# Design review: a minibinder for a Streptomyces Knr4/Smi1-like protein

The surface covered by this minibinder is a patch of strands and loops that mixes nonpolar side chains with acidic ones. It belongs to a Knr4/Smi1-like domain-containing protein from Streptomyces.

Target sequence: MTALERLRHLVQPSSRGTLIDWDDIAAAYGTRFPSDYRDFLSVYGSGEIDGILAVFAPSTDPHFPSRHTSRLPADVLDLPEVDEWNDPLHAELYGPADIMVWGETVEADVLGWITSSDEPGTWPVAVYAHGGEWTVYDCTMTEFLLQLLTGEFDGNPTGLTLLFGKGSAEFTTG

Starting binder: MKIVAYESDYLKAEFDNGDILEIIVEDGITIVLINGEIVKVEENLTLFEIKKTFYRWIGYVERR

Co-folded model of the target and the binder:
């Protein structure tokens, strides 16, 4: 059973997902996206888990300064800790320019991938938690969301206590 | 730091050094205050964005 299939048992879609022309998106972004993210959007669309965690969709104009999957926005880039990494080995490998943001939380966590390879299925998740450094999680986006809700991480990956181990949630499109 | 109000139109945090952060929302205008002084005014934020703004400013006050 895939992480997305398991996630569907915990989080019910509020409507049919969004049909996206992934060739147009890849052209606009200069990259393809992970298959689990594409499948998530086909089931859920973009929206919010319990109004707490937002998952973004991509835009055909990725330079638009609004809530969509994008490189780091200016307000995050201006933070003095934006290039601080929990693991010093990751600090030597990665920088803010490698982040593709797919979501955020009401507690101002930034959720993204490290676009470190030309195989998007291998992109790990990166979280800039409230309180100020990046942590890398070697999992897909759907695995991250599932483990967040089931509490299967070895500690809360964010400052986000509202969802960790909650077990079920509601999805609203938006 | 301690959150002492967390309402859709009013949020308040108190810090160990005596600083006070407040957010007031009225008529679609979000006003951020530190120690009673306005530091930011935003228009037409959603509830999600208001909460996110509150936590971003908490981080700012803690770091300064």
């Amino acid at each position: 059973m895939t992480a997305l299939e398991r996630l569907r048992h915990l989080v019910q879609p509020s409507s049919r997902g969004t049909l996206i022309d992934w060739d147009d998106i890849a052209a606009a972004y200069g990259t393809r996206f992970p298959s689990d993210y594409r499948d998530f959007l086909s089931v859920y669309g973009s929206g919010e888990i319990d109004g707490i965690l937002a998952v973004f969709a991509p835009s055909t104009d990725p330079h638009f300064p609004s809530r969509h999957t994008s490189r780091l926005p200016a307000d995050v880039l201006d933070l003095p800790e934006v290039d601080e990494w929990n693991d010093p080995l990751h600090a030597e490998l990665y920088g803010p320019a490698d982040i593709m943001v797919w979501g955020e939380t009401v507690e101002a966590d930034v959720l993204g991938w490290i676009t470190s390879s030309d195989e998007p299925g291998t992109w790990p998740v990166a979280v800039y938690a409230h309180g100020g450094e990046w942590t890398v999680y070697d999992c897909t986006m759907t695995e991250f969301l599932l483990q967040l809700l089931t509490g299967e991480f070895d500690g809360n990956p964010t400052g986000l206590t509202l969802l960790f181990g909650k077990g079920s949630a509601e999805f609203t499109t938006g | 730091m301690k959150i002492v109000a967390y309402e859709s139109d009013y949020l308040k945090a108190e810090f160990d050094n005596g600083d006070i952060l407040e957010i007031i929302v009225e008529d679609g205008i979000t006003i951020v205050l530190i120690n009673g002084e306005i530091v930011k005014v935003e228009e037409n934020l959603t509830l999600f964005e208001i909460k996110k703004t509150f936590y971003r400013w908490i981080g700012y006050v803690e770091r300064r």

The binder meets the target through its helix. Binder F48 lies against target E48, G51, I52, A54 and E104 through V106, while binder K52 forms a salt bridge with target E104. Binder K51, Y55 and R56 touch target V106, E107 and L79, respectively, and binder R63 pairs with target E81.

All structures and binding outcomes here come from calculation, with no experimental measurement behind them.

## 1. Positions 52, 57 and 62

Changing K to R at position 52, W to Y at 57 and E to L at 62 gives a far better predicted binder. Like the lysine, binder R52 pairs with target E104, touches A108 and makes a backbone hydrogen bond to V106, but it also packs against V106. Arginine's broad, charged end may suit this partly acidic, partly nonpolar spot.

Binder positions 57 and 62 make no steady contact, though binder Y60 now reaches target P80 and binder R63 reaches target G131. No change can be credited alone, and all three carry forward.

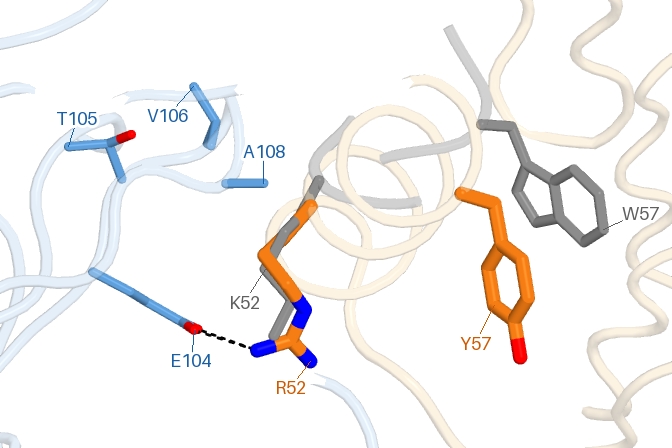
K to R at 52 and W to Y at 57, with old side chains gray, new ones orange, and target E104, V106 and A108 blue. Throughout, dashed lines are the polar contacts of just the one model drawn; the discussion ignores those that don't recur across predictions.

## 2. Positions 4, 6, 52 and 55

With V to K at position 4, Y to F at 6, R to S at 52 and Y to F at 55, predicted binding is greatly reduced. The binder has no reliable placement. Serine is too short and lacks the charge to pair with target E104, and phenylalanine removes a hydroxyl from the ring beside target E107 and H130. The two strand changes could also affect the fold.

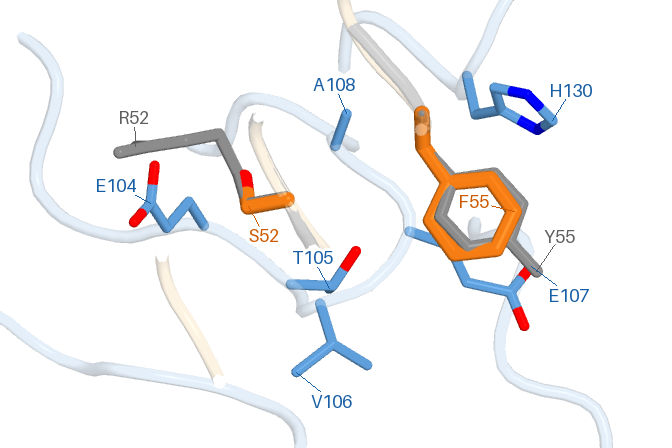
R to S at 52 and Y to F at 55, overlaid on the earlier pose near target E104, E107 and H130.

## 3. Positions 49, 52, 60 and 63

The combination of E to W at position 49, R to M at 52, Y to T at 60 and R to A at 63 is strongly disfavored by the calculation. No dependable pose emerges. Removing the salt bridges to target E104 and E81 is a likely cause, although the residues touching target R67 and P80 change too.

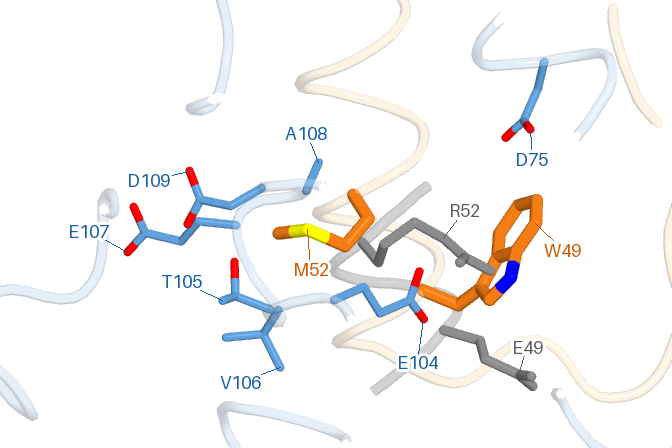
R to M at 52 and E to W at 49, overlaid on the earlier pose near target E104 and V106.

## 4. Positions 48, 49, 63 and 64

Changing F to D at position 48, E to Q at 49, R to K at 63 and R to V at 64 makes a much poorer predicted binder. Its position is uncertain. Aspartate would put a small, charged group where the ring rests on target I52, A54 and V106, probably with repulsion from target E48 and E104.

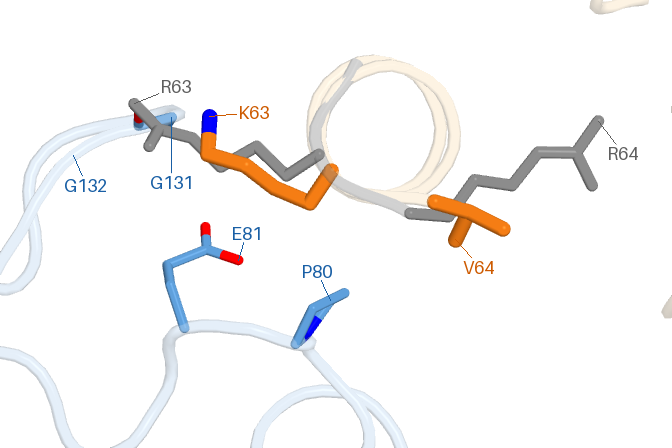
R to K at 63 and R to V at 64, overlaid on the earlier pose near target P80 and E81.

## 5. Positions 48, 56, 63 and 64

This design takes F to I at position 48, R to S at 56, R to Y at 63 and R to E at 64, and predicted binding falls sharply. The model finds no convincing arrangement. Branched isoleucine may fit less well than a flat ring, but losing the arginines paired with target D75 and E81 could matter as much.

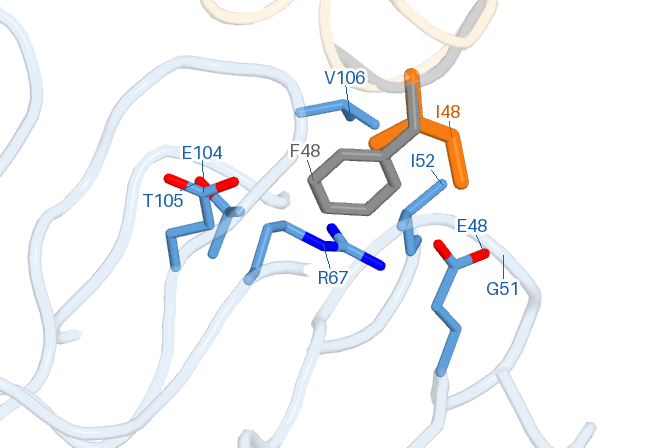
F to I at 48, overlaid on the earlier pose near target G51, I52 and V106.

## 6. Positions 26, 29, 30 and 33

After E to K at position 26, I to L at 29, T to S at 30 and L to K at 33, predicted binding is essentially unchanged. These strand positions make no lasting target contact before or after. Binder Y60 leaves target P80, suggesting that contact contributes little. The changes are not kept.

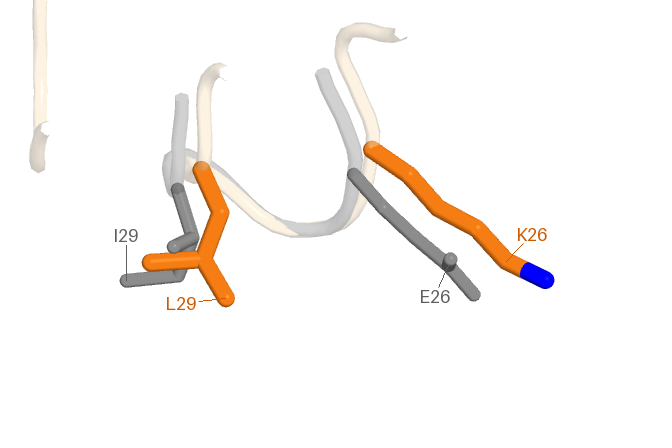
E to K at 26 and I to L at 29, with no target residue close enough to draw.

## 7. Positions 49, 51 and 52

Changing E to Q at position 49, K to E at 51 and R to K at 52 reduces predicted binding. The binder adopts a different pose, with position 49 leaving target R67 to hydrogen-bond with the backbone of target A108 and A129. Binder K52 touches target V110 and has no salt bridge to E104, while binder E51 only grazes target V76.

Lysine does reach target E104 in the starting design, so the changes at 49 and 51 may share responsibility.

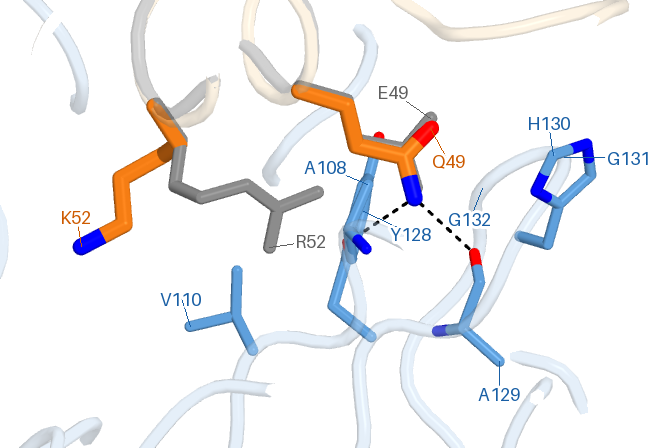
R to K at 52 and E to Q at 49, with the earlier binder superimposed, near target A108, V110 and A129.

## 8. Positions 48, 49 and 51

Together, F to W at position 48, E to F at 49 and K to L at 51 are heavily disfavored. The calculation cannot place the binder with confidence. Tryptophan may be too bulky beside target G51 and I52, and phenylalanine at 49 removes a negative charge next to target R67.

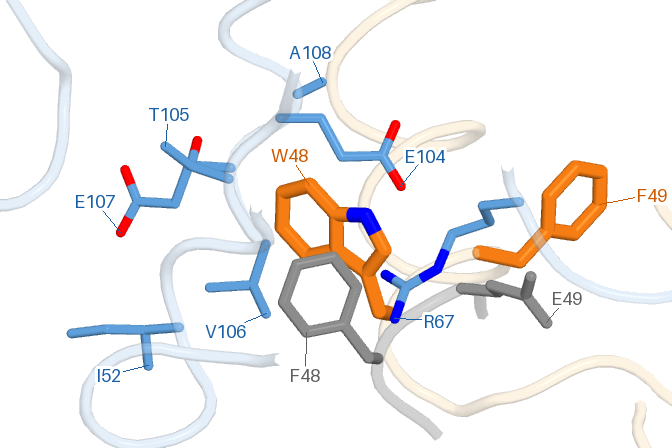
F to W at 48 and E to F at 49, overlaid on the earlier pose near target I52 and R67.

## 9. Positions 4, 42, 43 and 51

This design takes V to I at position 4, E to D at 42, E to Y at 43 and K to Y at 51, and is a better predicted binder. Where lysine only brushes target V106, binder Y51 packs against it, plausibly because a ring offers valine more nonpolar surface. Binder E49 also gains a salt bridge with target R67, while packing is lost between binder Y60 and target P80 and between binder R63 and target G131.

The other three changes make no steady contact, but indirect effects remain possible. All four enter the best design so far.

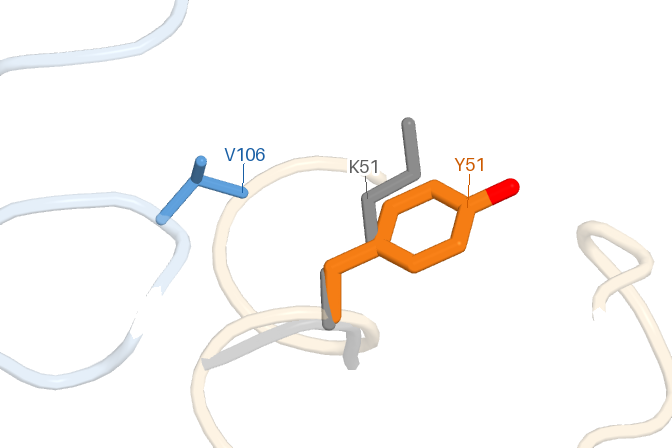
K to Y at 51 beside target V106.

## 10. Positions 48, 56, 60 and 63

With F to K at position 48, R to Y at 56, Y to W at 60 and R to H at 63, predicted binding drops steeply. No pose is trustworthy. Lysine would bring a charge against target I52, L53 and A54, and the replacements at 56 and 63 are unlikely to preserve pairing with target D75 and E81.

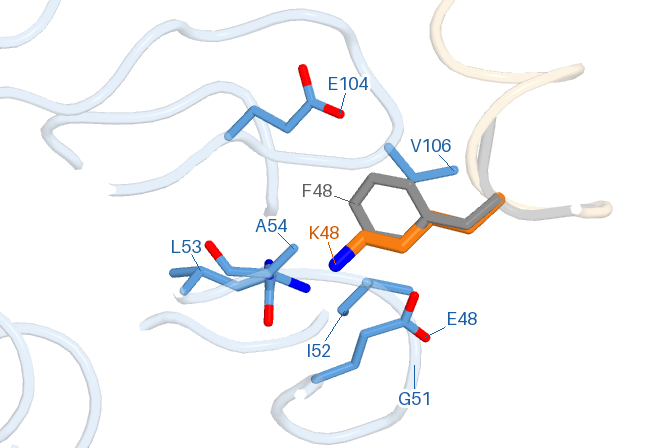
F to K at 48, overlaid on the earlier pose near target I52, L53 and A54.

## 11. Positions 48, 49, 52 and 63

Changing F to L at position 48, E to P at 49, R to I at 52 and R to G at 63 yields a far poorer predicted binder. Its placement is unresolved. Target R67, E104 and E81 lose their charged partners, and proline and glycine may destabilize the helix, so leucine's own effect is unknown.

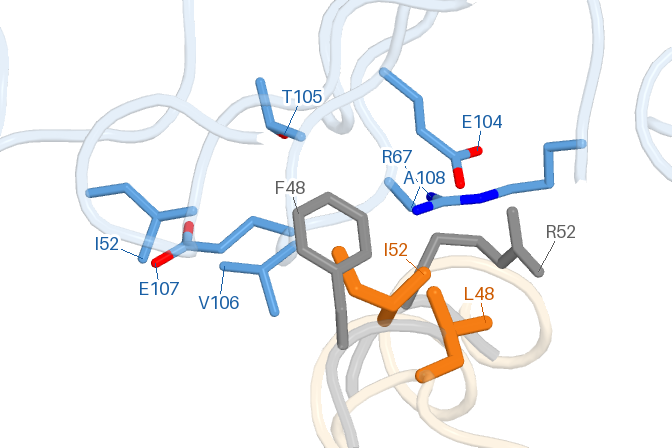
F to L at 48 and R to I at 52, overlaid on the earlier pose near target I52 and E104.

## 12. Positions 49, 52, 63 and 64

The changes are E to P at position 49, R to L at 52, R to K at 63 and R to E at 64, and the calculation strongly disfavors them. Even with binder F48 intact, no reliable complex appears. The ring seems insufficient alone when the salt bridges to target R67 and E104 are removed.

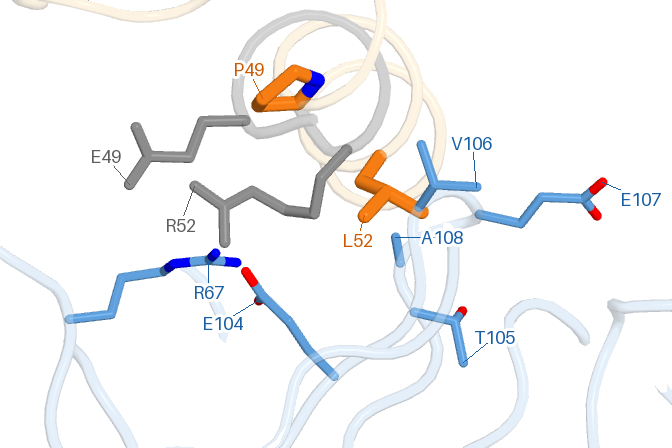
R to L at 52 and E to P at 49, overlaid on the earlier pose near target R67 and E104.

## 13. Positions 52, 56 and 63

After R to Y at position 52, R to V at 56 and R to Y at 63, predicted binding is much reduced. The binder shifts, with Y52 on target L72, P73, V101 and V110, binder Y63 on target H68, and binder V56 making only glancing contact. This new packing apparently cannot replace the salt bridges to target E104, D75 and E81.

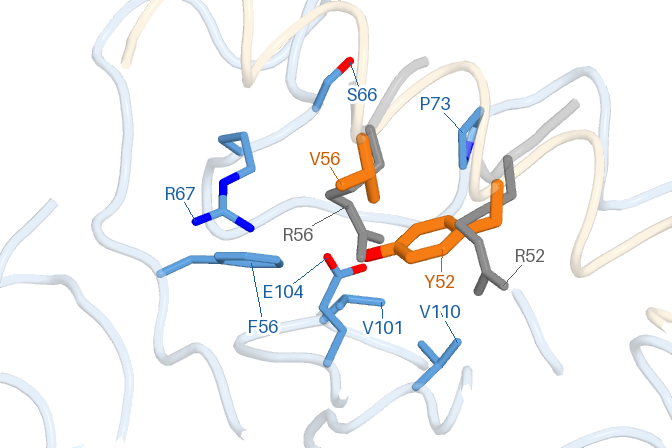
R to Y at 52 and R to V at 56, with the earlier binder superimposed, near target P73, V101 and V110.

## 14. Positions 49, 51, 55 and 56

Changing E to D at position 49, Y to D at both 51 and 55, and R to I at 56 produces a much poorer predicted binder. It lacks a well-defined pose. The rings on target V106 and E107 are gone, as is the partner for target D75, and the added negative charge probably repels this acidic surface.

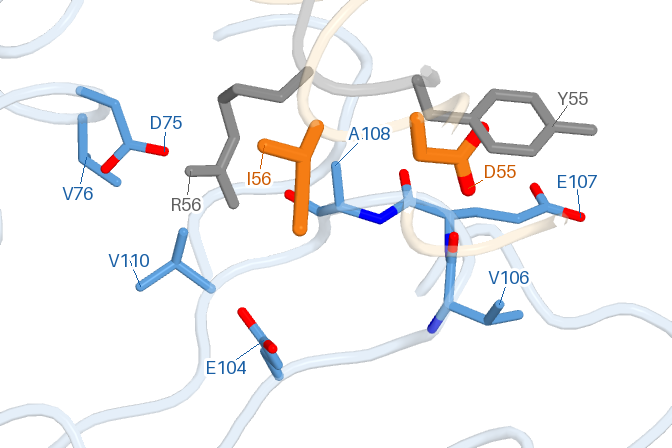
R to I at 56 and Y to D at 55, overlaid on the earlier pose near target D75 and E107.

## 15. Positions 48, 55, 60 and 63

A design with F to M at position 48, Y to R at 55, Y to F at 60 and R to Q at 63 is strongly disfavored. Where it sits is unclear. Flexible methionine may not reproduce the ring's packing, and neutral glutamine cannot form a salt bridge with target E81.

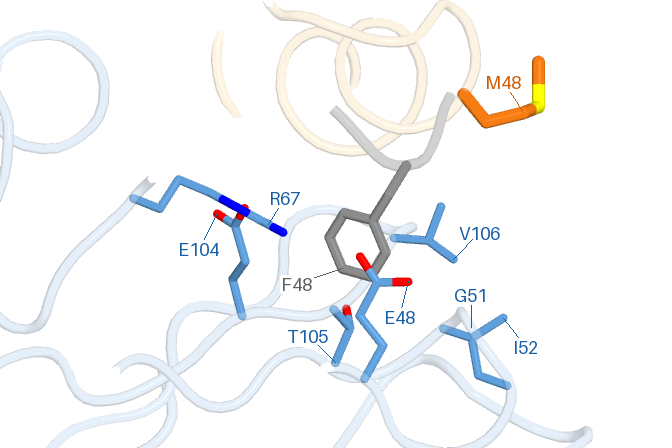
F to M at 48, overlaid on the earlier pose near target G51, I52 and V106.

## 16. Positions 11, 26 and 29

Changing L to N at position 11, E to K at 26 and I to L at 29 leaves predicted binding about the same. None of these strand positions steadily touches the target. Binder Y60 regains target P80 without evident benefit, and the changes are not kept.

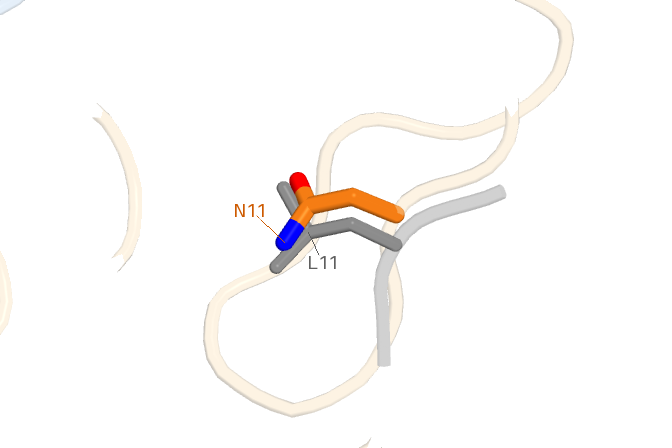
L to N at 11, with no target residue close enough to draw.

## What the target asks of a binder

Design 9, which includes the changes from design 1, is the best overall. It has a confidently modelled interface and is a far better predicted binder than the start.

Final binder: MKIIAYESDYLKAEFDNGDILEIIVEDGITIVLINGEIVKVDYNLTLFEIYRTFYRYIGYVLRR

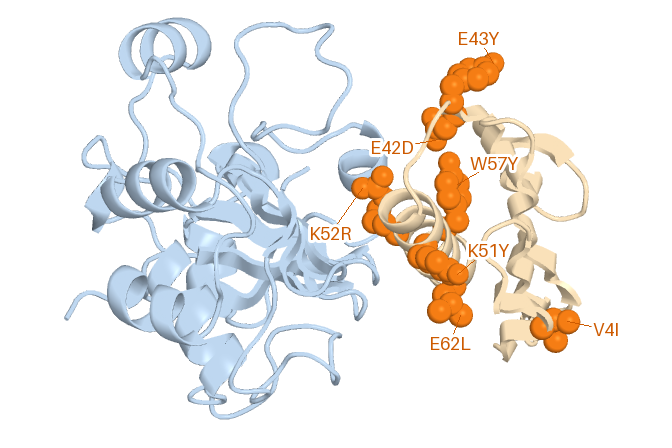
The final complex, with the target pale blue, the binder pale orange and side chains that differ from the start as orange spheres.

The predictions favor a helix with phenylalanine at 48, seated against target G51 through A54 and E104 through V106. They favor arginines at 52, 56 and 63, which pair with target E104, D75 and E81, respectively. Binder R56 also hydrogen-bonds to the target backbone at A108, and binder R63 does so at H130 and G131. Around these, glutamate at 49 complements target R67, and tyrosines at 51 and 55 cover target V106 and E107.

Designs that replace binder F48, remove those arginines or add acidic residues at 51 or 55 are all disfavored, although grouped changes leave each position's share uncertain. The strand changes at binder 11, 26, 29, 30 and 33, and the contact between binder Y60 and target P80, appear to matter little to predicted binding.